# Designing a minibinder for the Colicin-E5 Imm protein

The target is the bacterial Colicin-E5 Imm protein.

Target sequence: MNTRVDRNKRYENFILFFELDGNSVMKLSSSAAIDVCKECTRREMYVWRIEGGIWHNPGFEARIDCIWDSCFNPKSNSNPSLEYNNRLAEEFVKEEMDSYDVFIVTIYKENLS

Starting binder sequence: QLKMTPEQYEEFKKIMEEKKKRYPGLFNYFRENPDVGEEKYKKFLSRNVRQYFGLDATEEDVEYLMKIL

The two are predicted to dock like this:
């Protein structure tokens, strides 16, 4: 249970995603989501899923047509590089940000197995 | 011009069958919204070809995928 993330806020500062443990719960602006994807590469983290929608200030209206998931499979020996994976996630946000203005980013966590 | 091979088309079809099981709502959206959904579906297919095969599907590749999926 994450009580540090304000569920009624759309975050503009990507650093708070990492400081507040925003994984899978933090609502991000498009610019913050893009920066999270870039920072994940520097931190050697796989972006696993991005979900987007419309921000009603407050209120997240999830859009079923704005979902990106990684093809990364921990049981596979033919996964794309972390850098390539996260660049595709970043490109997804850039393409969808004209239509949608809030994004939730999920990173892969090995220790949840 | 086609950049995908017959083997890639078959593998991609299997990948999309698994995604339909995992995200049925997304695929229902594409089917139920033909006016606005076709362009989004083409983008979705192109993104997945790039993700799984590392190549940029041509318009002809995407049109063929639209027929077989």
């Amino acid at each position: 249970m994450n009580t540090r993330v304000d569920r009624n806020k759309r975050y503009e500062n990507f650093i708070l995603f990492f400081e507040l443990d925003g994984n899978s719960v933090m609502k991000l602006s498009s610019s913050a989501a893009i920066d999270v994807c870039k920072e994940c590469t520097r931190r050697e983290m796989y972006v696993w899923r991005i979900e987007g929608g419309i921000w009603h200030n407050p209120g997240f209206e999830a859009r079923i047509d704005c979902i990106w998931d990684s093809c990364f499979n921990p049981k596979s020996n033919s996964n794309p590089s972390l850098e390539y994976n996260n660049r595709l996630a970043e490109e997804f946000v850039k393409e969808e940000m004209d239509s949608y203005d809030v994004f939730i980013v999920t990173i892969y966590k090995e220790n949840l197995s | 011009q086609l950049k995908m091979t017959p083997e890639q088309y078959e593998e991609f079809k299997k990948i999309m069958e698994e995604k339909k099981k995992r995200y049925p709502g997304l695929f229902n959206y594409f089917r139920e919204n033909p006016d606005v959904g076709e362009e989004k579906y083409k983008k979705f297919l192109s993104r997945n070809v790039r993700q799984y095969f590392g190549l940029d599907a041509t318009e002809e590749d995407v049109e063929y995928l639209m027929k077989i999926l």

All structures and outcomes here are computed predictions, and none comes from an experiment.

## Helix 3 and the surface around target D69

Trial 1 makes the edit Q51A in binder helix 3. Predicted affinity falls relative to the reference, meaning the best design so far, which here is the starting binder. Q51 rests against target W68, S70, C71 and L88 and hydrogen bonds to the backbone of target D69. Alanine keeps only the contact with C71. The likely explanation is that a methyl group offers neither glutamine's reach nor its hydrogen-bonding amide. The edit is dropped.

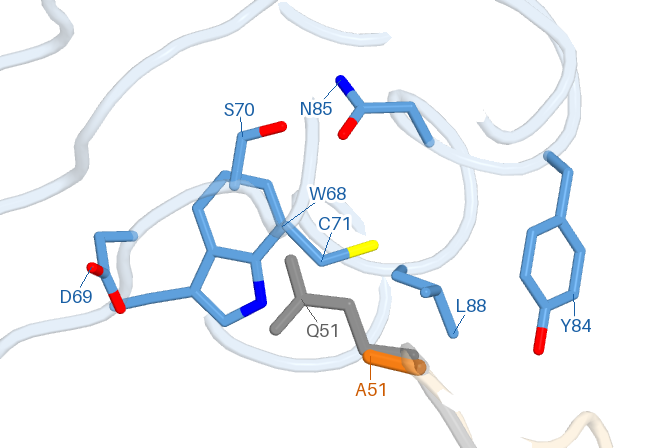
Binder edit Q51A, with the old side chain in gray, the new one in orange, and target residues including W68, D69, S70, C71 and L88 in blue. Throughout, dashed lines are the polar contacts of just the one model drawn; a bond that most other predictions lack is treated as absent in the text.

Trial 2 combines K19R in helix 1 with Y29F in helix 2, and predicted affinity is lower. In the reference, binder K19 forms a salt bridge with target D69, while binder Y29 lies against target I64 and D65. Both edits are conservative: arginine keeps the positive charge, and phenylalanine keeps the ring. Yet the variant cannot be placed reliably on the target, so its contacts are unknown and neither edit can be singled out. Neither is kept.

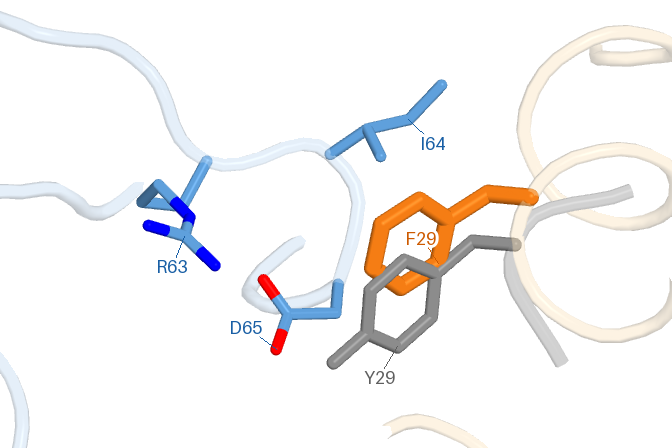
Binder edit Y29F beside target R63, I64 and D65.

Trial 3 introduces Y23R in the loop between binder helices 1 and 2. Predicted affinity is about the same. The tyrosine touches target D69 and hydrogen bonds to it, whereas arginine forms a salt bridge with D69 and leans on target I67. However, the new charge also lies near the positive target R49, and binder K19 loses its own bridge to D69. These gains and losses plausibly cancel. The reference keeps Y23.

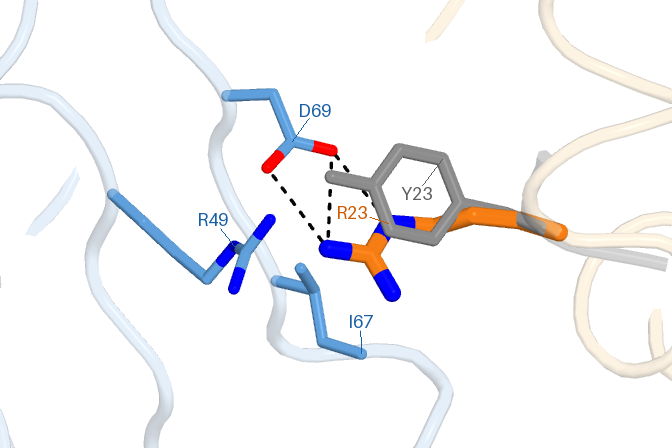
Binder edit Y23R with target R49, I67 and D69.

Trial 4 places tyrosines in helix 3 through R47Y and Q51Y, and predicted affinity falls sharply. Binder R47 normally lies against target F92 and forms salt bridges with E95 and E96 on the same target helix. Tyrosine cannot supply that charge, and at position 51 its ring may be too bulky for the space glutamine occupies. The variant has no dependable binding geometry in which to check either idea, and it is discarded.

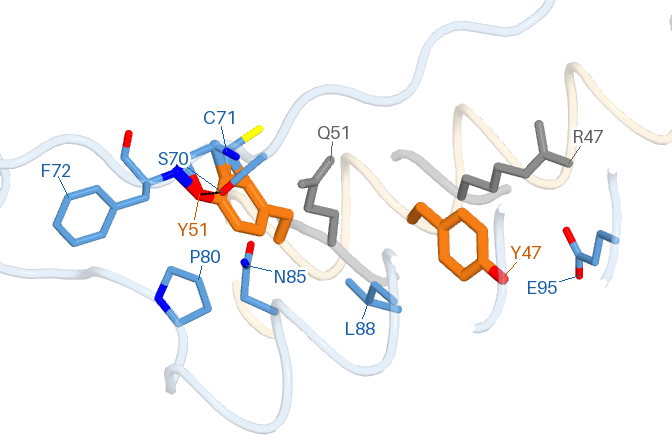
Binder edits R47Y and Q51Y among target residues including S70, C71, L88 and E95.

Trial 5 pairs Y23A in the loop with R47W in helix 3. Predicted affinity is much lower, and the arrangement of the complex is uncertain. Alanine lacks the ring and hydroxyl that meet target D69. Tryptophan might in principle cover target F92, but it has no charge to complement E95 and E96. Either loss could account for the result, and both edits are set aside.

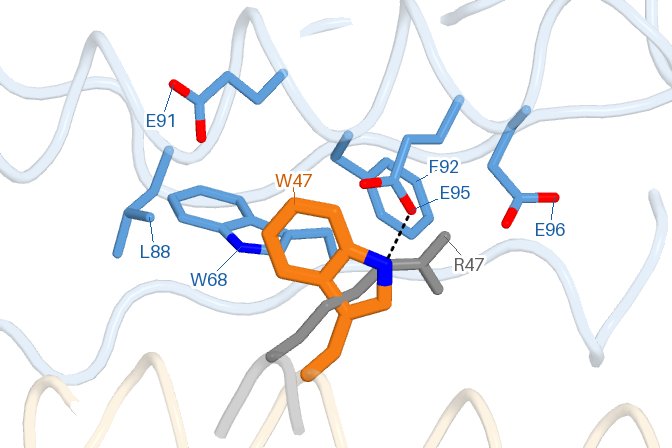
Binder edit R47W near target W68, L88, E91, F92, E95 and E96.

With Y29V in helix 2 and Q51D in helix 3, trial 6 gives a steep fall in predicted affinity. No reliable complex emerges, so only the old contacts offer clues. Valine has less surface than tyrosine to lay against target I64 and D65. Aspartate is shorter than glutamine and would bring a negative charge toward target W68, D69 and L88. The effects cannot be separated, and the reference stands.

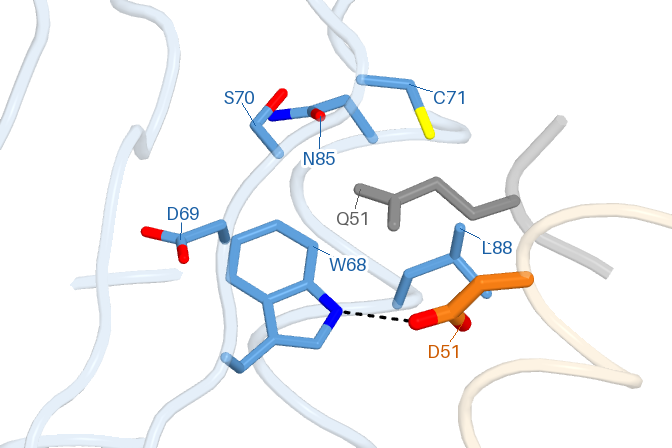
Binder edit Q51D with target W68, D69, S70, C71, N85 and L88.

Trial 7 tests Q51E alone, and predicted affinity is far lower. Glutamate has nearly the shape of glutamine, which makes this mainly a test of chemistry. Its carboxylate cannot donate a hydrogen bond to the target backbone, is costly to remove from water, and may be repelled by acidic residues such as target D69. Although the variant's placement is uncertain, the result suggests that size alone is not enough at binder position 51. Q51 stays.

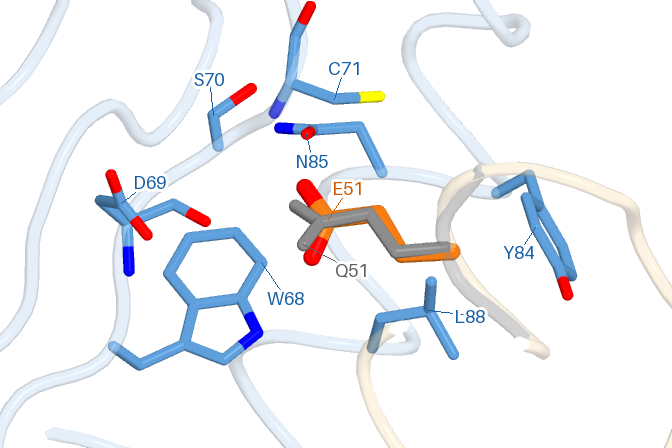
Binder edit Q51E, superimposed on the reference's pose, with target residues including W68, D69, S70, C71 and L88.

## Helices 1 and 2 and the target segment from I64 to D69

Trial 8 combines R22K in helix 1 with G25E in helix 2. Predicted affinity rises. Binder R22 sits near the like charge of target R49, whereas K22 forms a salt bridge with target D69. Binder position 25 only grazes target I64, before and after the edit. Exchanging a repulsion for an attraction is a plausible cause, but glutamate also generally favors a helix more than glycine does, and neither edit is tested alone. Both enter the new reference.

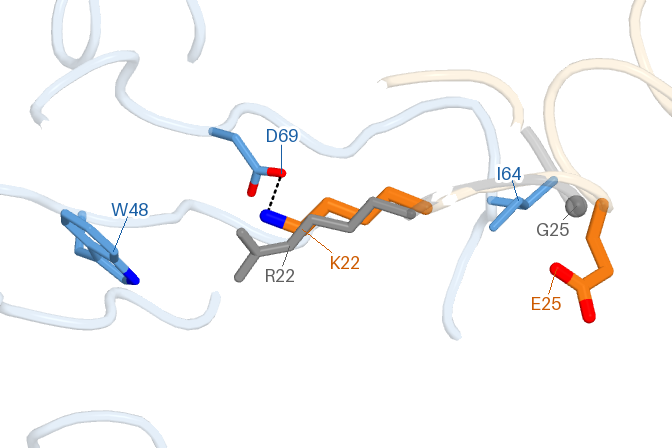
Binder edits R22K and G25E with target W48, I64 and D69.

Trial 9 makes L26H in helix 2 and K43S in helix 3, and predicted affinity falls a long way. In the reference, binder L26 sits against target I64 and D65, while binder K43 has only marginal contact with target E96. The more polar histidine may suit I64 poorly, and serine removes a positive charge near an acidic surface. With no trustworthy model of this complex, both remain possibilities. The edits are dropped.

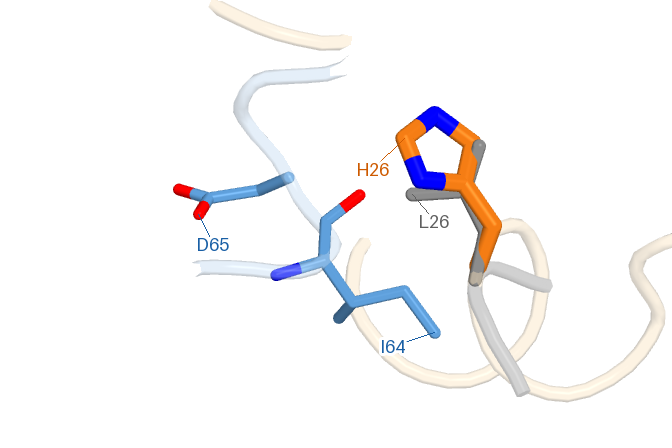
Binder edit L26H next to target I64 and D65.

In trial 10, Y29F in helix 2 accompanies Q51A in helix 3, and predicted affinity is lower. F29 preserves the contacts with target I64 and D65. A51 still touches target C71 but gives up S70, L88 and the hydrogen bond to the D69 backbone. Elsewhere, binder R50 gains contact with target L88, and binder L26 loses contact with target D65. The losses at position 51 echo trial 1 and may explain the fall, though Y29F could contribute. The reference is unchanged.

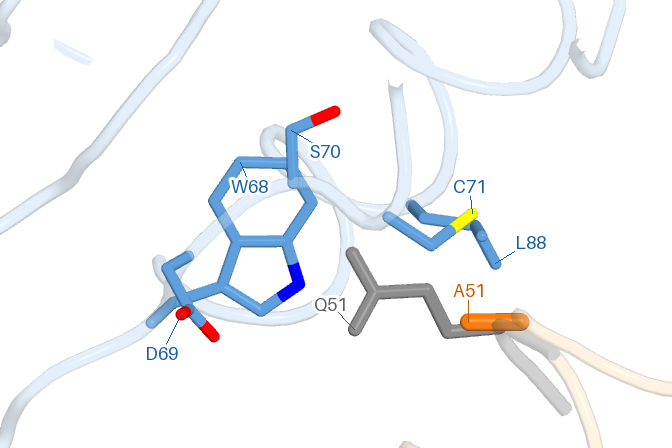
Binder edit Q51A facing target W68, D69, S70, C71 and L88.

Trial 11 makes the single edit L26M in helix 2, and predicted affinity is higher. Leucine contacts target I64 and D65, while methionine contacts I64 and I67. Its longer, unbranched side chain thus trades a charged neighbor for a nonpolar one, which probably gives a better hydrophobic fit. This reading is consistent with the result for polar histidine in trial 9, although that variant carries a second edit. M26 is carried forward.

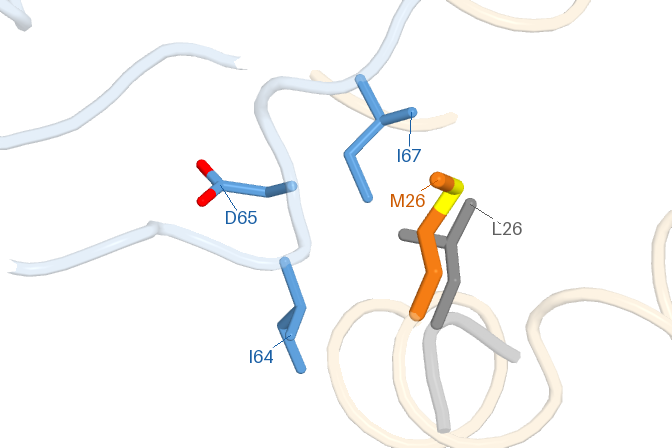
Binder edit L26M with target I64, D65 and I67.

Trial 12 introduces F12M in helix 1. Predicted affinity rises. Neither phenylalanine nor methionine makes a persistent contact with the target here, so the contacts do not explain the gain. A flexible side chain might alter how the binder's helices settle together, but that is conjecture. The reference now carries F12M along with R22K, G25E and L26M.

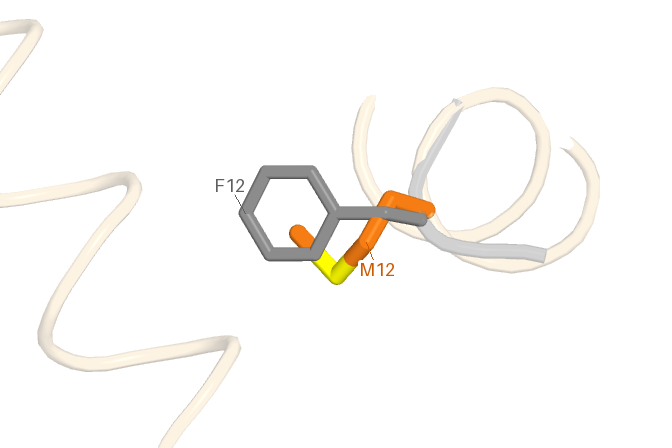
Binder edit F12M, with no target residue near enough to be drawn.

## Helix 3 and binder tyrosines 23 and 29

Trial 13 reverses a charge in helix 3 with E38R, leaving predicted affinity essentially unchanged. Neither side chain engages the target consistently. Although the binding site is rich in acidic residues, extra positive charge appears to offer little at a position without a partner. The reference retains E38.

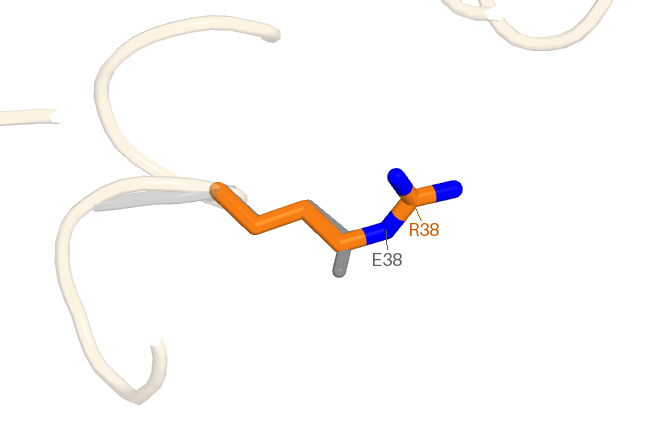
Binder edit E38R, with no target residue close enough to show.

Trial 14 combines Y23G in the loop with R47I in helix 3, and predicted affinity is much lower. In the reference, Y23 lies against target I67 and D69 and hydrogen bonds to D69, none of which glycine has a side chain to do. Isoleucine lacks the length and charge with which R47 reaches target E95 and E96. The variant has no well-defined placement and is discarded. As in trial 5, these positions change together, so their separate shares are unknown.

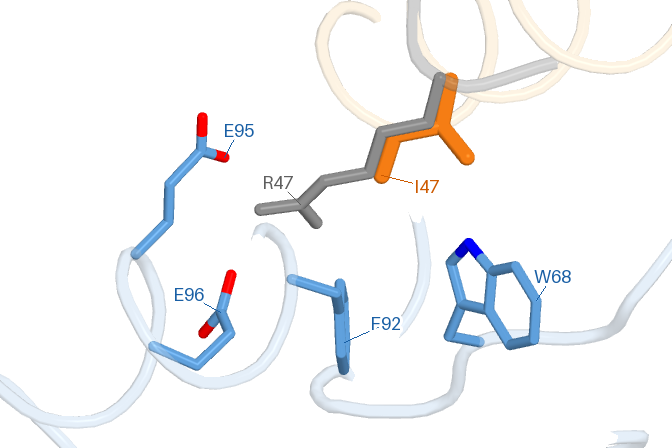
Binder edit R47I near target W68, F92, E95 and E96.

Trial 15 applies Y29F and Q51A to the current reference. Predicted affinity falls sharply. In this reference, Q51 hydrogen bonds to the backbone of target C71 as well as D69, and it touches W68, S70, C71 and L88. Alanine retains only the packing against C71. Binder F29 still meets target I64 and D65, and binder M26 regains a contact with I64 that the current reference lacks. The fuller hydrogen bonding of Q51 may be why this pair costs more than in trial 10. Neither edit is kept.

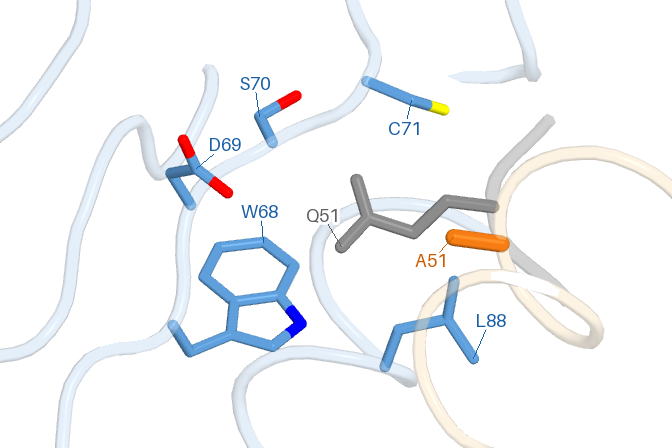
Binder edit Q51A among target W68, D69, S70, C71 and L88.

Trial 16 makes Q51A alone in the same reference, and predicted affinity is lower, though less severely than in trial 15. Again A51 touches only target C71. Elsewhere, binder M26 picks up target I64, binder F30 meets target D65, and binder Y29 hydrogen bonds to target R63. The comparison suggests that Y29F adds to the loss when Q51 is absent, perhaps because phenylalanine has no hydroxyl to offer R63. The reference keeps Q51.

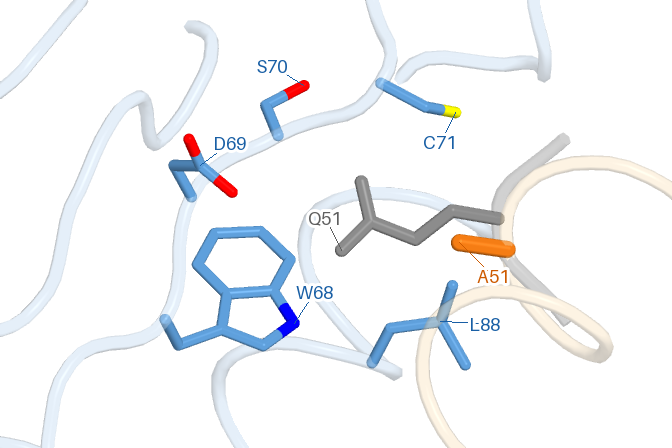
Binder edit Q51A beside target W68, D69, S70, C71 and L88.

## The whole interface

The best design overall is the one from trial 12, which carries F12M, R22K, G25E and L26M. Its predicted affinity is far higher than that of the starting binder, and its interface is modelled with confidence.

Final binder sequence: QLKMTPEQYEEMKKIMEEKKKKYPEMFNYFRENPDVGEEKYKKFLSRNVRQYFGLDATEEDVEYLMKIL

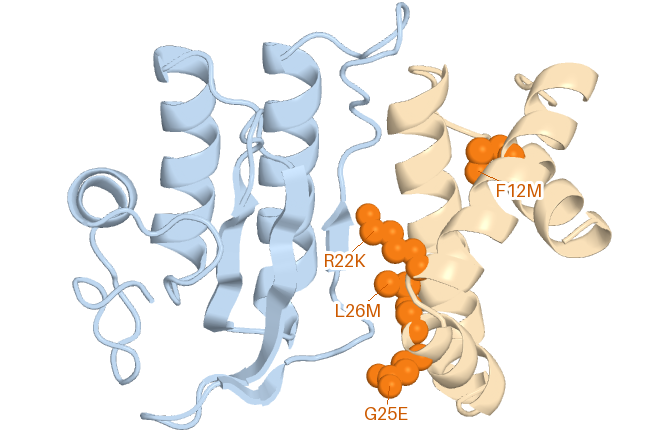
The whole final complex, with the target in pale blue, the binder in pale orange, and side chains that differ from the start as orange spheres.

The predictions most clearly favor glutamine at binder position 51, where a neutral amide reaches the backbone of target D69 and C71 while the side chain fits against W68, S70, C71 and L88. Nearby, binder R47 meets target F92, E95 and E96, which suggests a need for a long, positive side chain, although R47 is only ever edited alongside another position. Binder R50 pairs with target E91 and binder Y52 touches target C71, but neither is tested.

Around target D69, the favored design has lysines at binder positions 19 and 22 and tyrosine at 23, where arginine does about as well. Beside target I64, D65 and I67, it has a flexible, nonpolar methionine at binder position 26 and tyrosine at 29, with the untested binder K40 forming a salt bridge to D65. Methionine is also favored at binder position 12, away from the interface.

The predictions argue against shortening binder Q51 to alanine or making it acidic. More tentatively, because the evidence comes from paired edits, they disfavor an uncharged residue at binder position 47, a very small one at 23, a polar one at 26, and loss of the hydroxyl at 29. Positive charge seems best placed where it can reach a target carboxylate while staying clear of target R49.